An antibody binding this site on a Dabb family protein from Myxococcia had to deal with two kinds of chemistry side by side. One was a cluster of acidic side chains, which prefer water unless offered hydrogen bond donors or positive charge. The other was a short helix whose small nonpolar residues and exposed backbone called for a close fit.

Target sequence: MLRHVAMFRLKPDAPEGTWERLARGLDRLAREIPEVTAYTHGRDLGLREGNFDLAVVADFEDPEAFAAYVGHPEHQAFLRDLLLPVVEERVSIQFALPDPS

Starting antibody Fv: VH: EVQLQESGPSLVKPSQTLSLTCSVTGDSVTSGSLSWIRKFPGNKLEYMGYISRSGRKYYHPSLKSRISITRDTSKNQYYLQLNSVTTEDTATYYCASLSKGVWGAGTTVTVSS VL: DIVLTQSPATLSVTPGDSVSLSCRASQSVEQFLHWYQQKSHESPRLLIKYVAKRHSGIPSRFSGSGSGTDFTLSINSVETEDFGMYFCQQPFGSEKTFGGGTKLEIK

Structure prediction before any mutation:
Amino acid sequence: MLRHVAMFRLKPDAPEGTWERLARGLDRLAREIPEVTAYTHGRDLGLREGNFDLAVVADFEDPEAFAAYVGHPEHQAFLRDLLLPVVEERVSIQFALPDPS
Amino acid sequence: EVQLQESGPSLVKPSQTLSLTCSVTGDSVTSGSLSWIRKFPGNKLEYMGYISRSGRKYYHPSLKSRISITRDTSKNQYYLQLNSVTTEDTATYYCASLSKGVWGAGTTVTVSS
Amino acid sequence: DIVLTQSPATLSVTPGDSVSLSCRASQSVEQFLHWYQQKSHESPRLLIKYVAKRHSGIPSRFSGSGSGTDFTLSINSVETEDFGMYFCQQPFGSEKTFGGGTKLEIK
Repeated sequence: MLRHVAMFRLKPDAPEGTWERLARGLDRLAREIPEVTAYTHGRDLGLREGNFDLAVVADFEDPEAFAAYVGHPEHQAFLRDLLLPVVEERVSIQFALPDPS
Repeated sequence: EVQLQESGPSLVKPSQTLSLTCSVTGDSVTSGSLSWIRKFPGNKLEYMGYISRSGRKYYHPSLKSRISITRDTSKNQYYLQLNSVTTEDTATYYCASLSKGVWGAGTTVTVSS
Repeated sequence: DIVLTQSPATLSVTPGDSVSLSCRASQSVEQFLHWYQQKSHESPRLLIKYVAKRHSGIPSRFSGSGSGTDFTLSINSVETEDFGMYFCQQPFGSEKTFGGGTKLEIK
């Protein structure tokens, strides 16, 4: 099992409606991309200074399933049309989870 | 070791349904994603679709109206059904676990009157 | 969709020669590119995953390189058992495209 975690910092001038569009776009990715086994996203609560603004946590069977997600047309369209225009910084990690017994 | 073996008819008439079985030994049909791939005369490989560990399915858009992939966990088998075949569906059909790099031996299906 | 173009279509060599096979993607697939071998009347055999990671049991004479859109499979000192078809395959997206293949044949 593989877990992907991404965090995004939005541009200072991103409009307030941006969050709703991003959330709908992320929900669409979870529905349309069969390789995703779990998908969670959320806006930062503002509890500490310096936090990123948005996180995505996604699970996959293996690195090949992650590759299929990254290259999926819906994911590429989301990046191009919704995320990249408003993102200032992104970081991510992929790490192994134990297989369920 | 994981082994995959295709079975089914070698000859199917146009407009009929092609049905193939993949028997899995050495692992469960639910342990990972399982795919169907075909090779046409002329050595072109086409990815047809898969069934995931959880039972979610992907079908290539060109086949989406005609294809079904299912499994039977009690028999440790998964299946390809391709409806309304034409001579252009003549190919060698493989079942495979792409993530593990394991393929069946392949079965050649001819669509002819 | 992502088209994988392999070149040359046919490569004629003598056993002992070293060769390189090219795979080009119509758009970036990052590091997500696999190589398969297929001999006559056999199923495809996975050689290399993720550009350069040899699959279990694959001889060290096979190696891969590249990234993004340009990828190479190298075979050092071709053996008689290496003749056959070679395919690249990308898992970067749902369609999982295969290249058209390169035939490696004896000169």

All structures and binding effects described here came from computation, and none was measured. Numbering runs sequentially along each chain and follows no antibody scheme. Binder residues are labelled heavy or light, and unlabelled residues belong to the target.

In the starting model, the heavy chain faced the target's loops. Heavy S33 and heavy R53 hydrogen bonded to E61, heavy Y50 met P34 and E35, and heavy R56 bonded to the backbone of I33, P34 and V36. The light chain covered the helical stretch from P63 to G71, while light K49 and light K96 formed salt bridges with E64 and E35, respectively. Each step was built on the running best, initially this design.

The first step made heavy Y50N, heavy K57R and light F32R. Their predicted status was affinity greatly diminished versus the running best. The variant could not be placed reliably on the target. Heavy K57 had only grazed P34, but heavy Y50 had covered P34 and E35, and light F32 in CDR-L1 had rested on F66 and A67. Losing either ring could have mattered, and arginine seemed a poor match for that nonpolar helix surface.

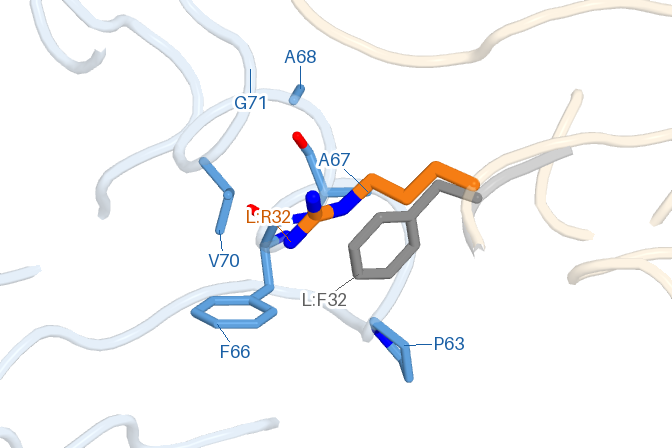
Light F32R laid onto the earlier pose near F66, A67 and V70, with the old side chain gray, the new one orange and target residues blue. Each close-up shows one of several predicted models, with close polar atoms joined by dashes; the text goes by what most predictions agree on, which may be fewer bonds.

Next came heavy S33Y, heavy L98F and light P91L. The computed verdict was unchanged binding. Heavy Y33 exchanged the serine's hydrogen bonds to E61 for packing against E64 and A65, and heavy F98 in CDR-H3 leaned on E64. Light L91 lost the proline's packing and its backbone bond to A68, while light F92 reached Q76. Gains and losses apparently cancelled, and the edits were not kept.

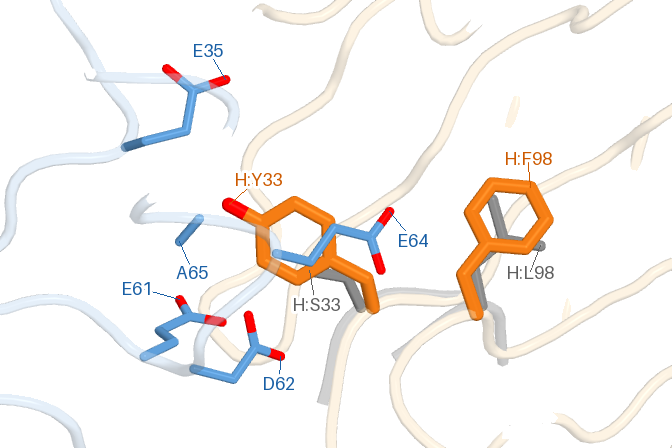
Heavy S33Y and heavy L98F near E61, E64 and A65, with the old binder laid onto the new pose.

The third step combined heavy G32N, light F32M and light F92L. Relative to the running best, this variant was predicted to bind far worse. No dependable binding geometry emerged. Heavy G32 had been marginal to the interface, whereas the phenylalanines had covered F66, A67, V70 and G71 between them. Methionine and leucine are also hydrophobic, so the helix may have needed the broad, flat shape of a ring.

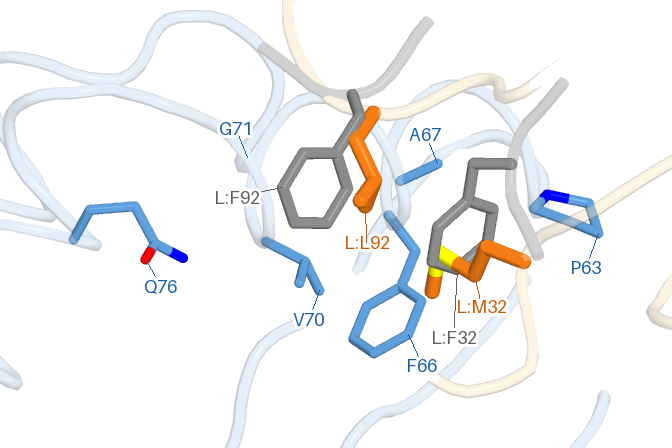
Light F92L and light F32M beside F66, A67, V70 and G71.

When heavy Y50R, heavy R56S and light Y50I were introduced, predicted binding was greatly weakened. The model no longer settled on a position for the antibody. The edits removed the tyrosine at P34 and E35, the CDR-H2 arginine that bonded to the neighbouring backbone, and the CDR-L2 tyrosine at P63 and E64. With both chains disturbed, no single loss could be blamed.

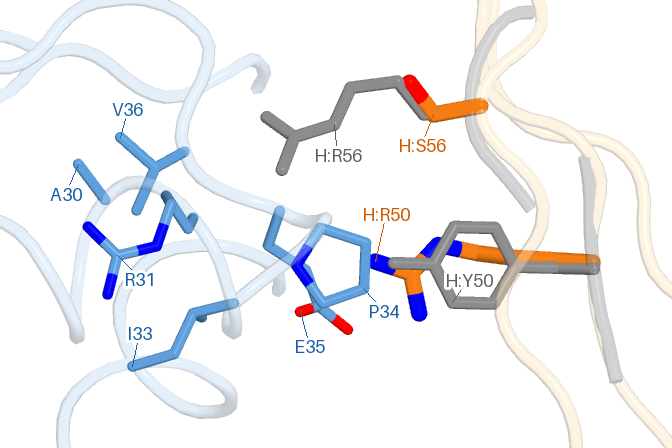
Heavy R56S and heavy Y50R laid onto the earlier pose near I33, P34, E35 and V36.

For heavy R56K with heavy L98Y, the predicted status was affinity retained. Heavy K56 kept a hydrogen bond to the P34 backbone but gave up the arginine's other contacts, and heavy Y98 lay against E64. Nearby bonds reshuffled, with heavy S33 turning from E61 to D62 and heavy R53 pairing with D99. A long, positive hydrogen bond donor seemed adequate at heavy 56, though the running best stayed in place.

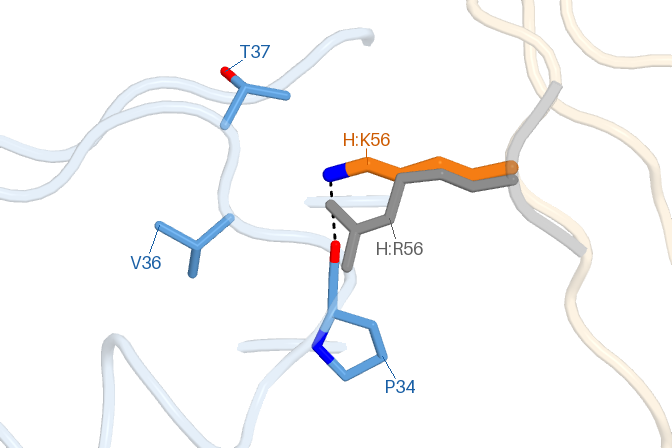
Heavy R56K near P34, V36 and T37, with the old binder laid onto the new pose.

The sixth step tried heavy S54R, heavy L98F and light A52N. The verdict from the prediction was essentially the same binding. Heavy R54 reached T37, where the serine had made no lasting contact, and heavy F98 again met E64. Light 52 stayed clear of the target with either residue. The added packing brought no evident benefit, and the edits were set aside.

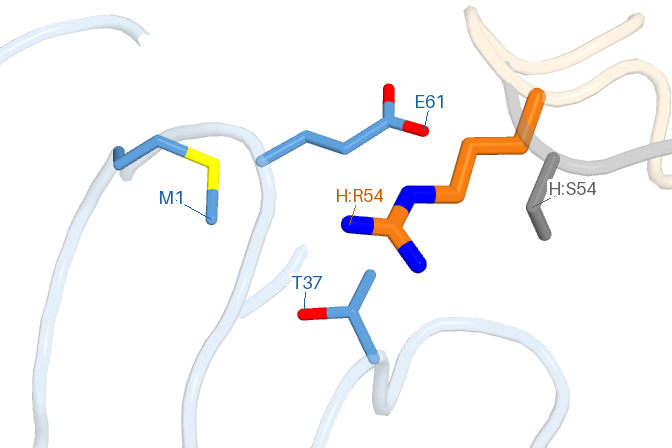
Heavy S54R near T37 and E61.

With heavy Y58R, light P91T and light F92Y, the antibody was expected to bind about as well as the running best. Heavy R58 formed a salt bridge with E35, and light Y92 preserved the ring's contact with V70 and G71 while extending to Q76. Against this, light T91 only brushed the helix, and heavy S54 took over bonding to E61 from heavy S33. This looked like an even trade and was not carried forward.

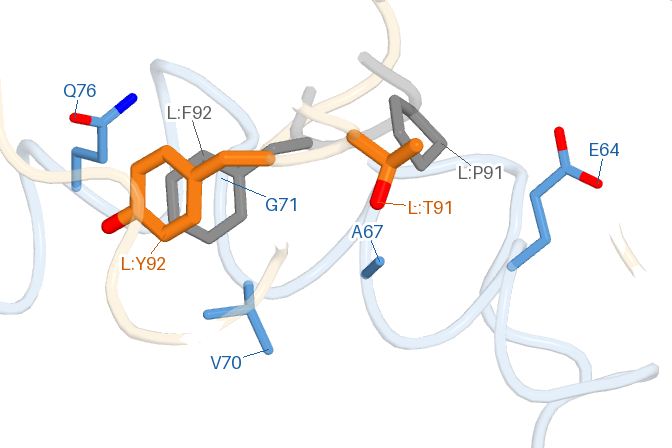
Light F92Y and light P91T beside A67, V70, G71 and Q76.

Introducing heavy S33D, heavy R56F and light Y50N weakened predicted binding. Heavy D33 put a negative charge close to E61 and D62, where serine had hydrogen bonded. Heavy F56 still touched P34, but its ring could not replace the arginine's bonds to the backbone. Light N50 fell away from P63 and E64. Charge repulsion and lost hydrogen bonds were both plausible causes.

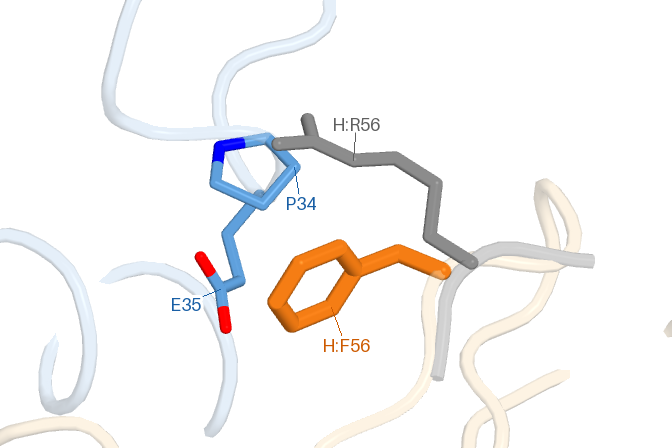
Heavy R56F near P34 and E35, with the old binder laid onto the new pose.

The ninth step paired light Y50N with light S94T. Its computed status was affinity on a par with the running best. Light N50 again lost the tyrosine's contacts, while light T94 settled against H72 and heavy R53 gained a salt bridge to D99. The tyrosine was therefore replaceable in this setting, which suggested that the heavy chain edits had driven the previous step's decline. Neither edit was retained.

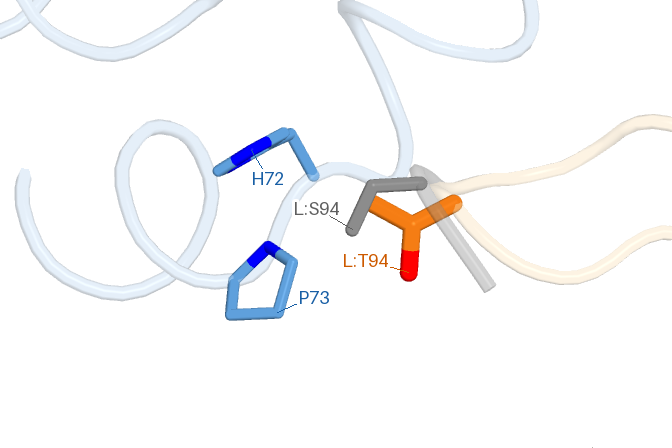
Light S94T beside H72 and P73.

On heavy S33K, light F32T and light K96S, the predicted verdict was sharply reduced binding. The complex was too uncertain to read new contacts from. The edits had removed the serine bonded to E61, the ring on F66 and A67, and the salt bridge to E35. Any attraction between heavy K33 and the acidic cluster evidently failed to compensate.

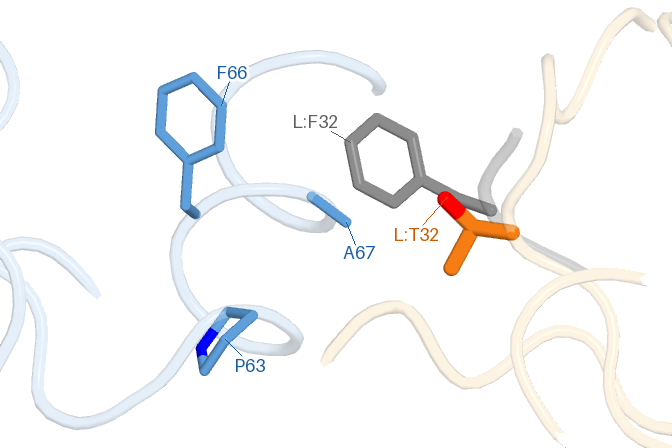
Light F32T near P63, F66 and A67.

Heavy R56M and light Y50V together were predicted to bind much worse than the running best. No credible docking was found. Methionine has much of arginine's reach but cannot donate side-chain hydrogen bonds to the backbone around P34. Since light 50 had tolerated asparagine, suspicion fell on heavy 56, although a branched valine beside P63 could have caused trouble of its own.

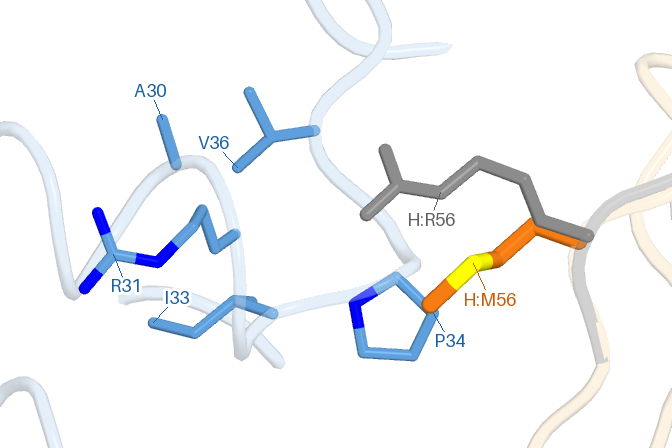
Heavy R56M laid onto the earlier pose near I33, P34 and V36.

When light F32E and light G93A went in, modelled binding was severely weakened. The antibody's placement again became unreliable. Glutamate replaced the ring on F66 and A67 with a negative charge, facing an already acidic site. Light G93 in CDR-L3 had formed a backbone-to-backbone hydrogen bond with A68, and even a methyl group might have hindered so close an approach.

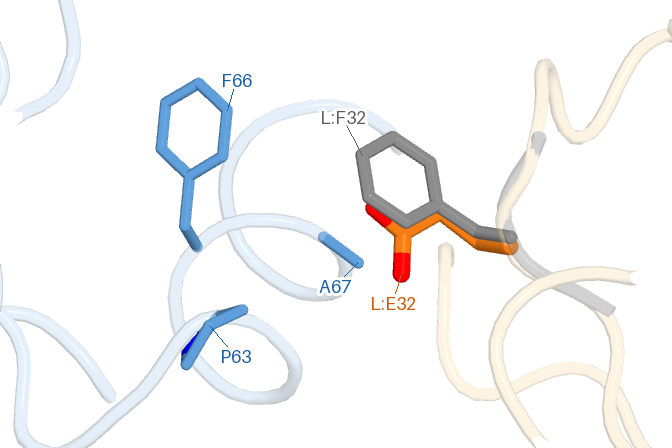
Light F32E laid onto the earlier pose near P63, F66 and A67.

The thirteenth step made heavy S33Y and light F32G. The predicted status was affinity far below that of the running best. There was no trustworthy pose to inspect. Heavy Y33 had been accommodated in the second step, so stripping the side chain from light 32, and with it the cover over F66 and A67, was the likelier cause.

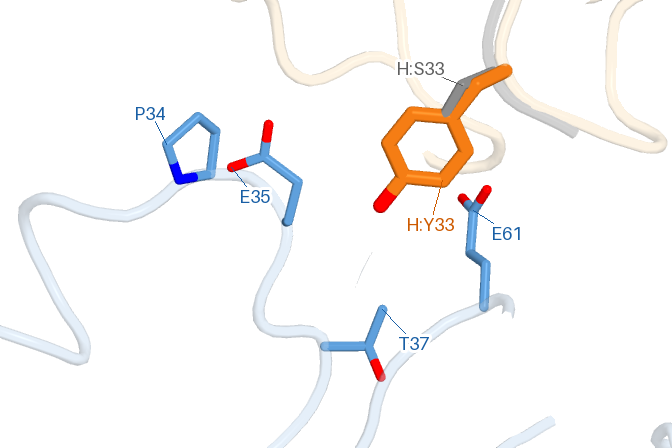
Heavy S33Y laid onto the earlier pose near E35, T37 and E61.

For heavy Y50D with light Y50W, the computed verdict was improved binding. Light W50 spread across P63, E64 and A67, where the tyrosine had touched P63 and bonded to the E64 backbone. Heavy D50 gave up P34 and E35 and made no stable contact. Elsewhere, heavy R53 paired with D99, light F92 reached Q76, and heavy S54 replaced heavy S33 at E61. The larger ring offered a reasonable explanation, but neither edit was tested alone. Both entered the running best.

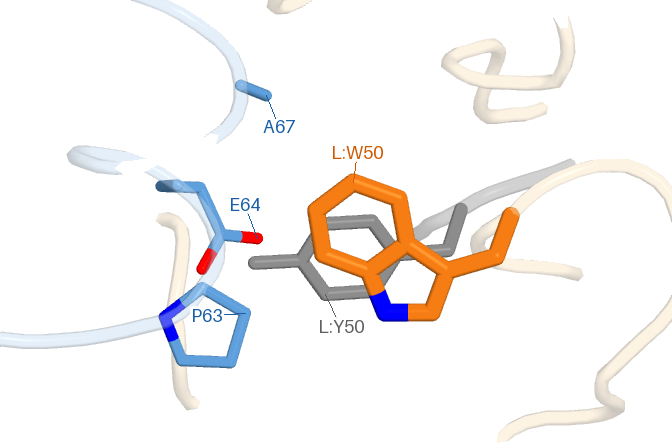
Light Y50W against P63, E64 and A67.

The following step made heavy S54L, heavy S99D and light K49L. Relative to the new running best, predicted binding was about the same. Heavy L54 kept its backbone bond to E61 and swapped the serine's side-chain bond for packing. Heavy D99 made no lasting contact, and light L49, in the framework, lost the salt bridge to E64. Backbone bonds from CDR-L3 to the helix also disappeared. The contacts did not explain why these losses cost so little, and the edits were dropped.

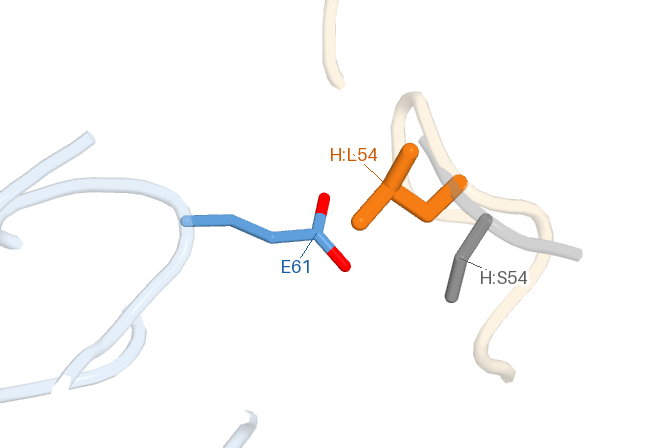
Heavy S54L beside E61.

When heavy S33Y, heavy S54R and light P91L were added, predicted binding improved. Heavy Y33 lay against E61 and A65, where the serine had by then only skimmed D62. Heavy R54 traded hydrogen bonds to E61 for contact with T37, and heavy R53 packed against E61. Light L91 met E64 in place of the proline's contacts with A67 and A68. All three edits had appeared in earlier neutral steps, so the gain probably depended on their combination or on the altered background. They were carried forward together.

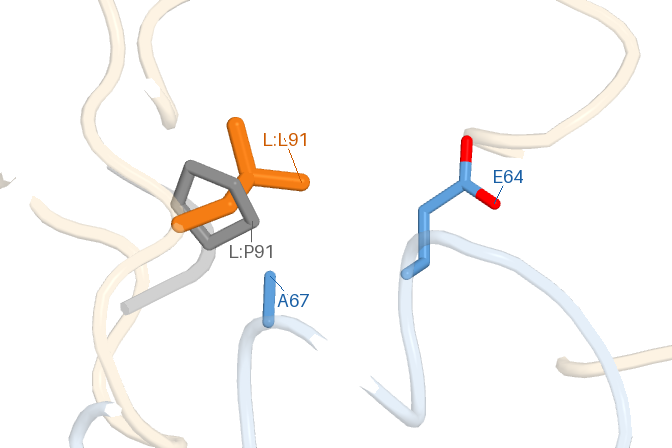
Light P91L beside E64 and A67.

The seventeenth step tried heavy Y33K, heavy R54K and light G93L. Their computed status was affinity greatly diminished. The prediction gave no convincing arrangement of the complex. The edits removed the ring on E61 and A65, shortened the side chain at T37, and added bulk where light G93 now bonded to the A67 backbone. Crowding there would fit the earlier alanine variant, though neither glycine edit was isolated.

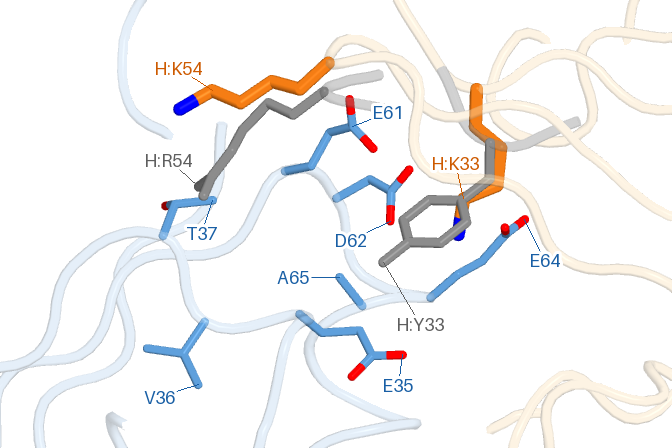
Heavy Y33K and heavy R54K near T37, E61 and A65.

For heavy R56S with light E95G, the predicted verdict was greatly reduced binding. Heavy S56 still touched P34, and light 95 had no regular target contact before or after. Light F92 lost Q76, however, and light S94 lost a hydrogen bond to E35. These changes hardly accounted for so large a drop. Loss of the positive charge or a more flexible CDR-L3 could have contributed, and the edits were discarded.

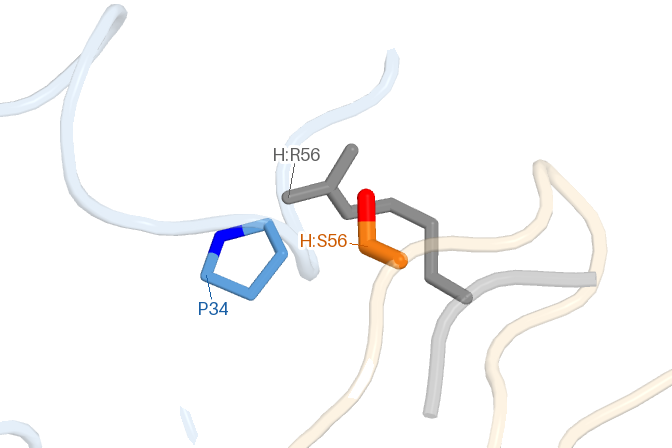
Heavy R56S beside P34.

The best design overall came from the sixteenth step and carried heavy S33Y, heavy Y50D, heavy S54R, light Y50W and light P91L. It was predicted to bind far better than the start, with moderate confidence in the modelled interface.

Final antibody Fv: VH: EVQLQESGPSLVKPSQTLSLTCSVTGDSVTSGYLSWIRKFPGNKLEYMGDISRRGRKYYHPSLKSRISITRDTSKNQYYLQLNSVTTEDTATYYCASLSKGVWGAGTTVTVSS VL: DIVLTQSPATLSVTPGDSVSLSCRASQSVEQFLHWYQQKSHESPRLLIKWVAKRHSGIPSRFSGSGSGTDFTLSINSVETEDFGMYFCQQLFGSEKTFGGGTKLEIK

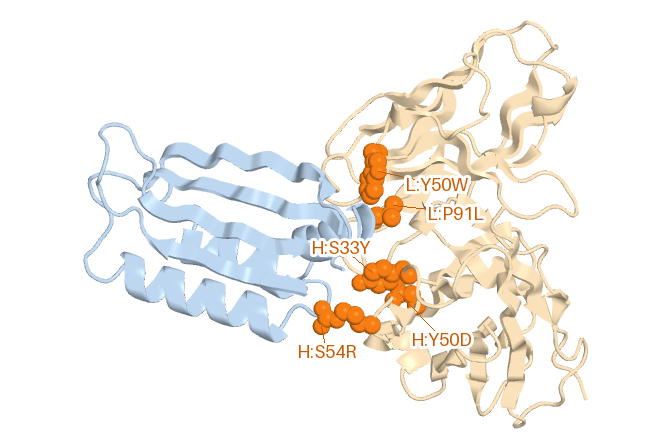
The whole final complex, with the target pale blue, the binder pale orange and side chains that differ from the start as orange spheres.

The predictions favored aromatic cover over the target's helix: phenylalanine at light 32 on F66, A67 and V70, tryptophan at light 50 on P63, E64 and A67, and phenylalanine or tyrosine at light 92 on V70, G71 and Q76. Glycine at light 93 appeared to let the backbones meet. Along the loops, they favored arginine or lysine at heavy 56 by P34, with heavy R53 engaging E61 and D99. Tyrosine at heavy 33, arginine at heavy 54 and leucine at light 91 helped as a group, while the salt bridge from light K49 seemed dispensable.

The changes to avoid, inferred throughout from combined edits, were replacing light F32, enlarging light G93, removing the positive charge at heavy 56, and putting a charged residue at heavy 33. Despite the site's acidity, adding positive charge was no dependable route to better predicted binding, and the favored design laid nonpolar surface against the glutamates as well as offering them polar partners.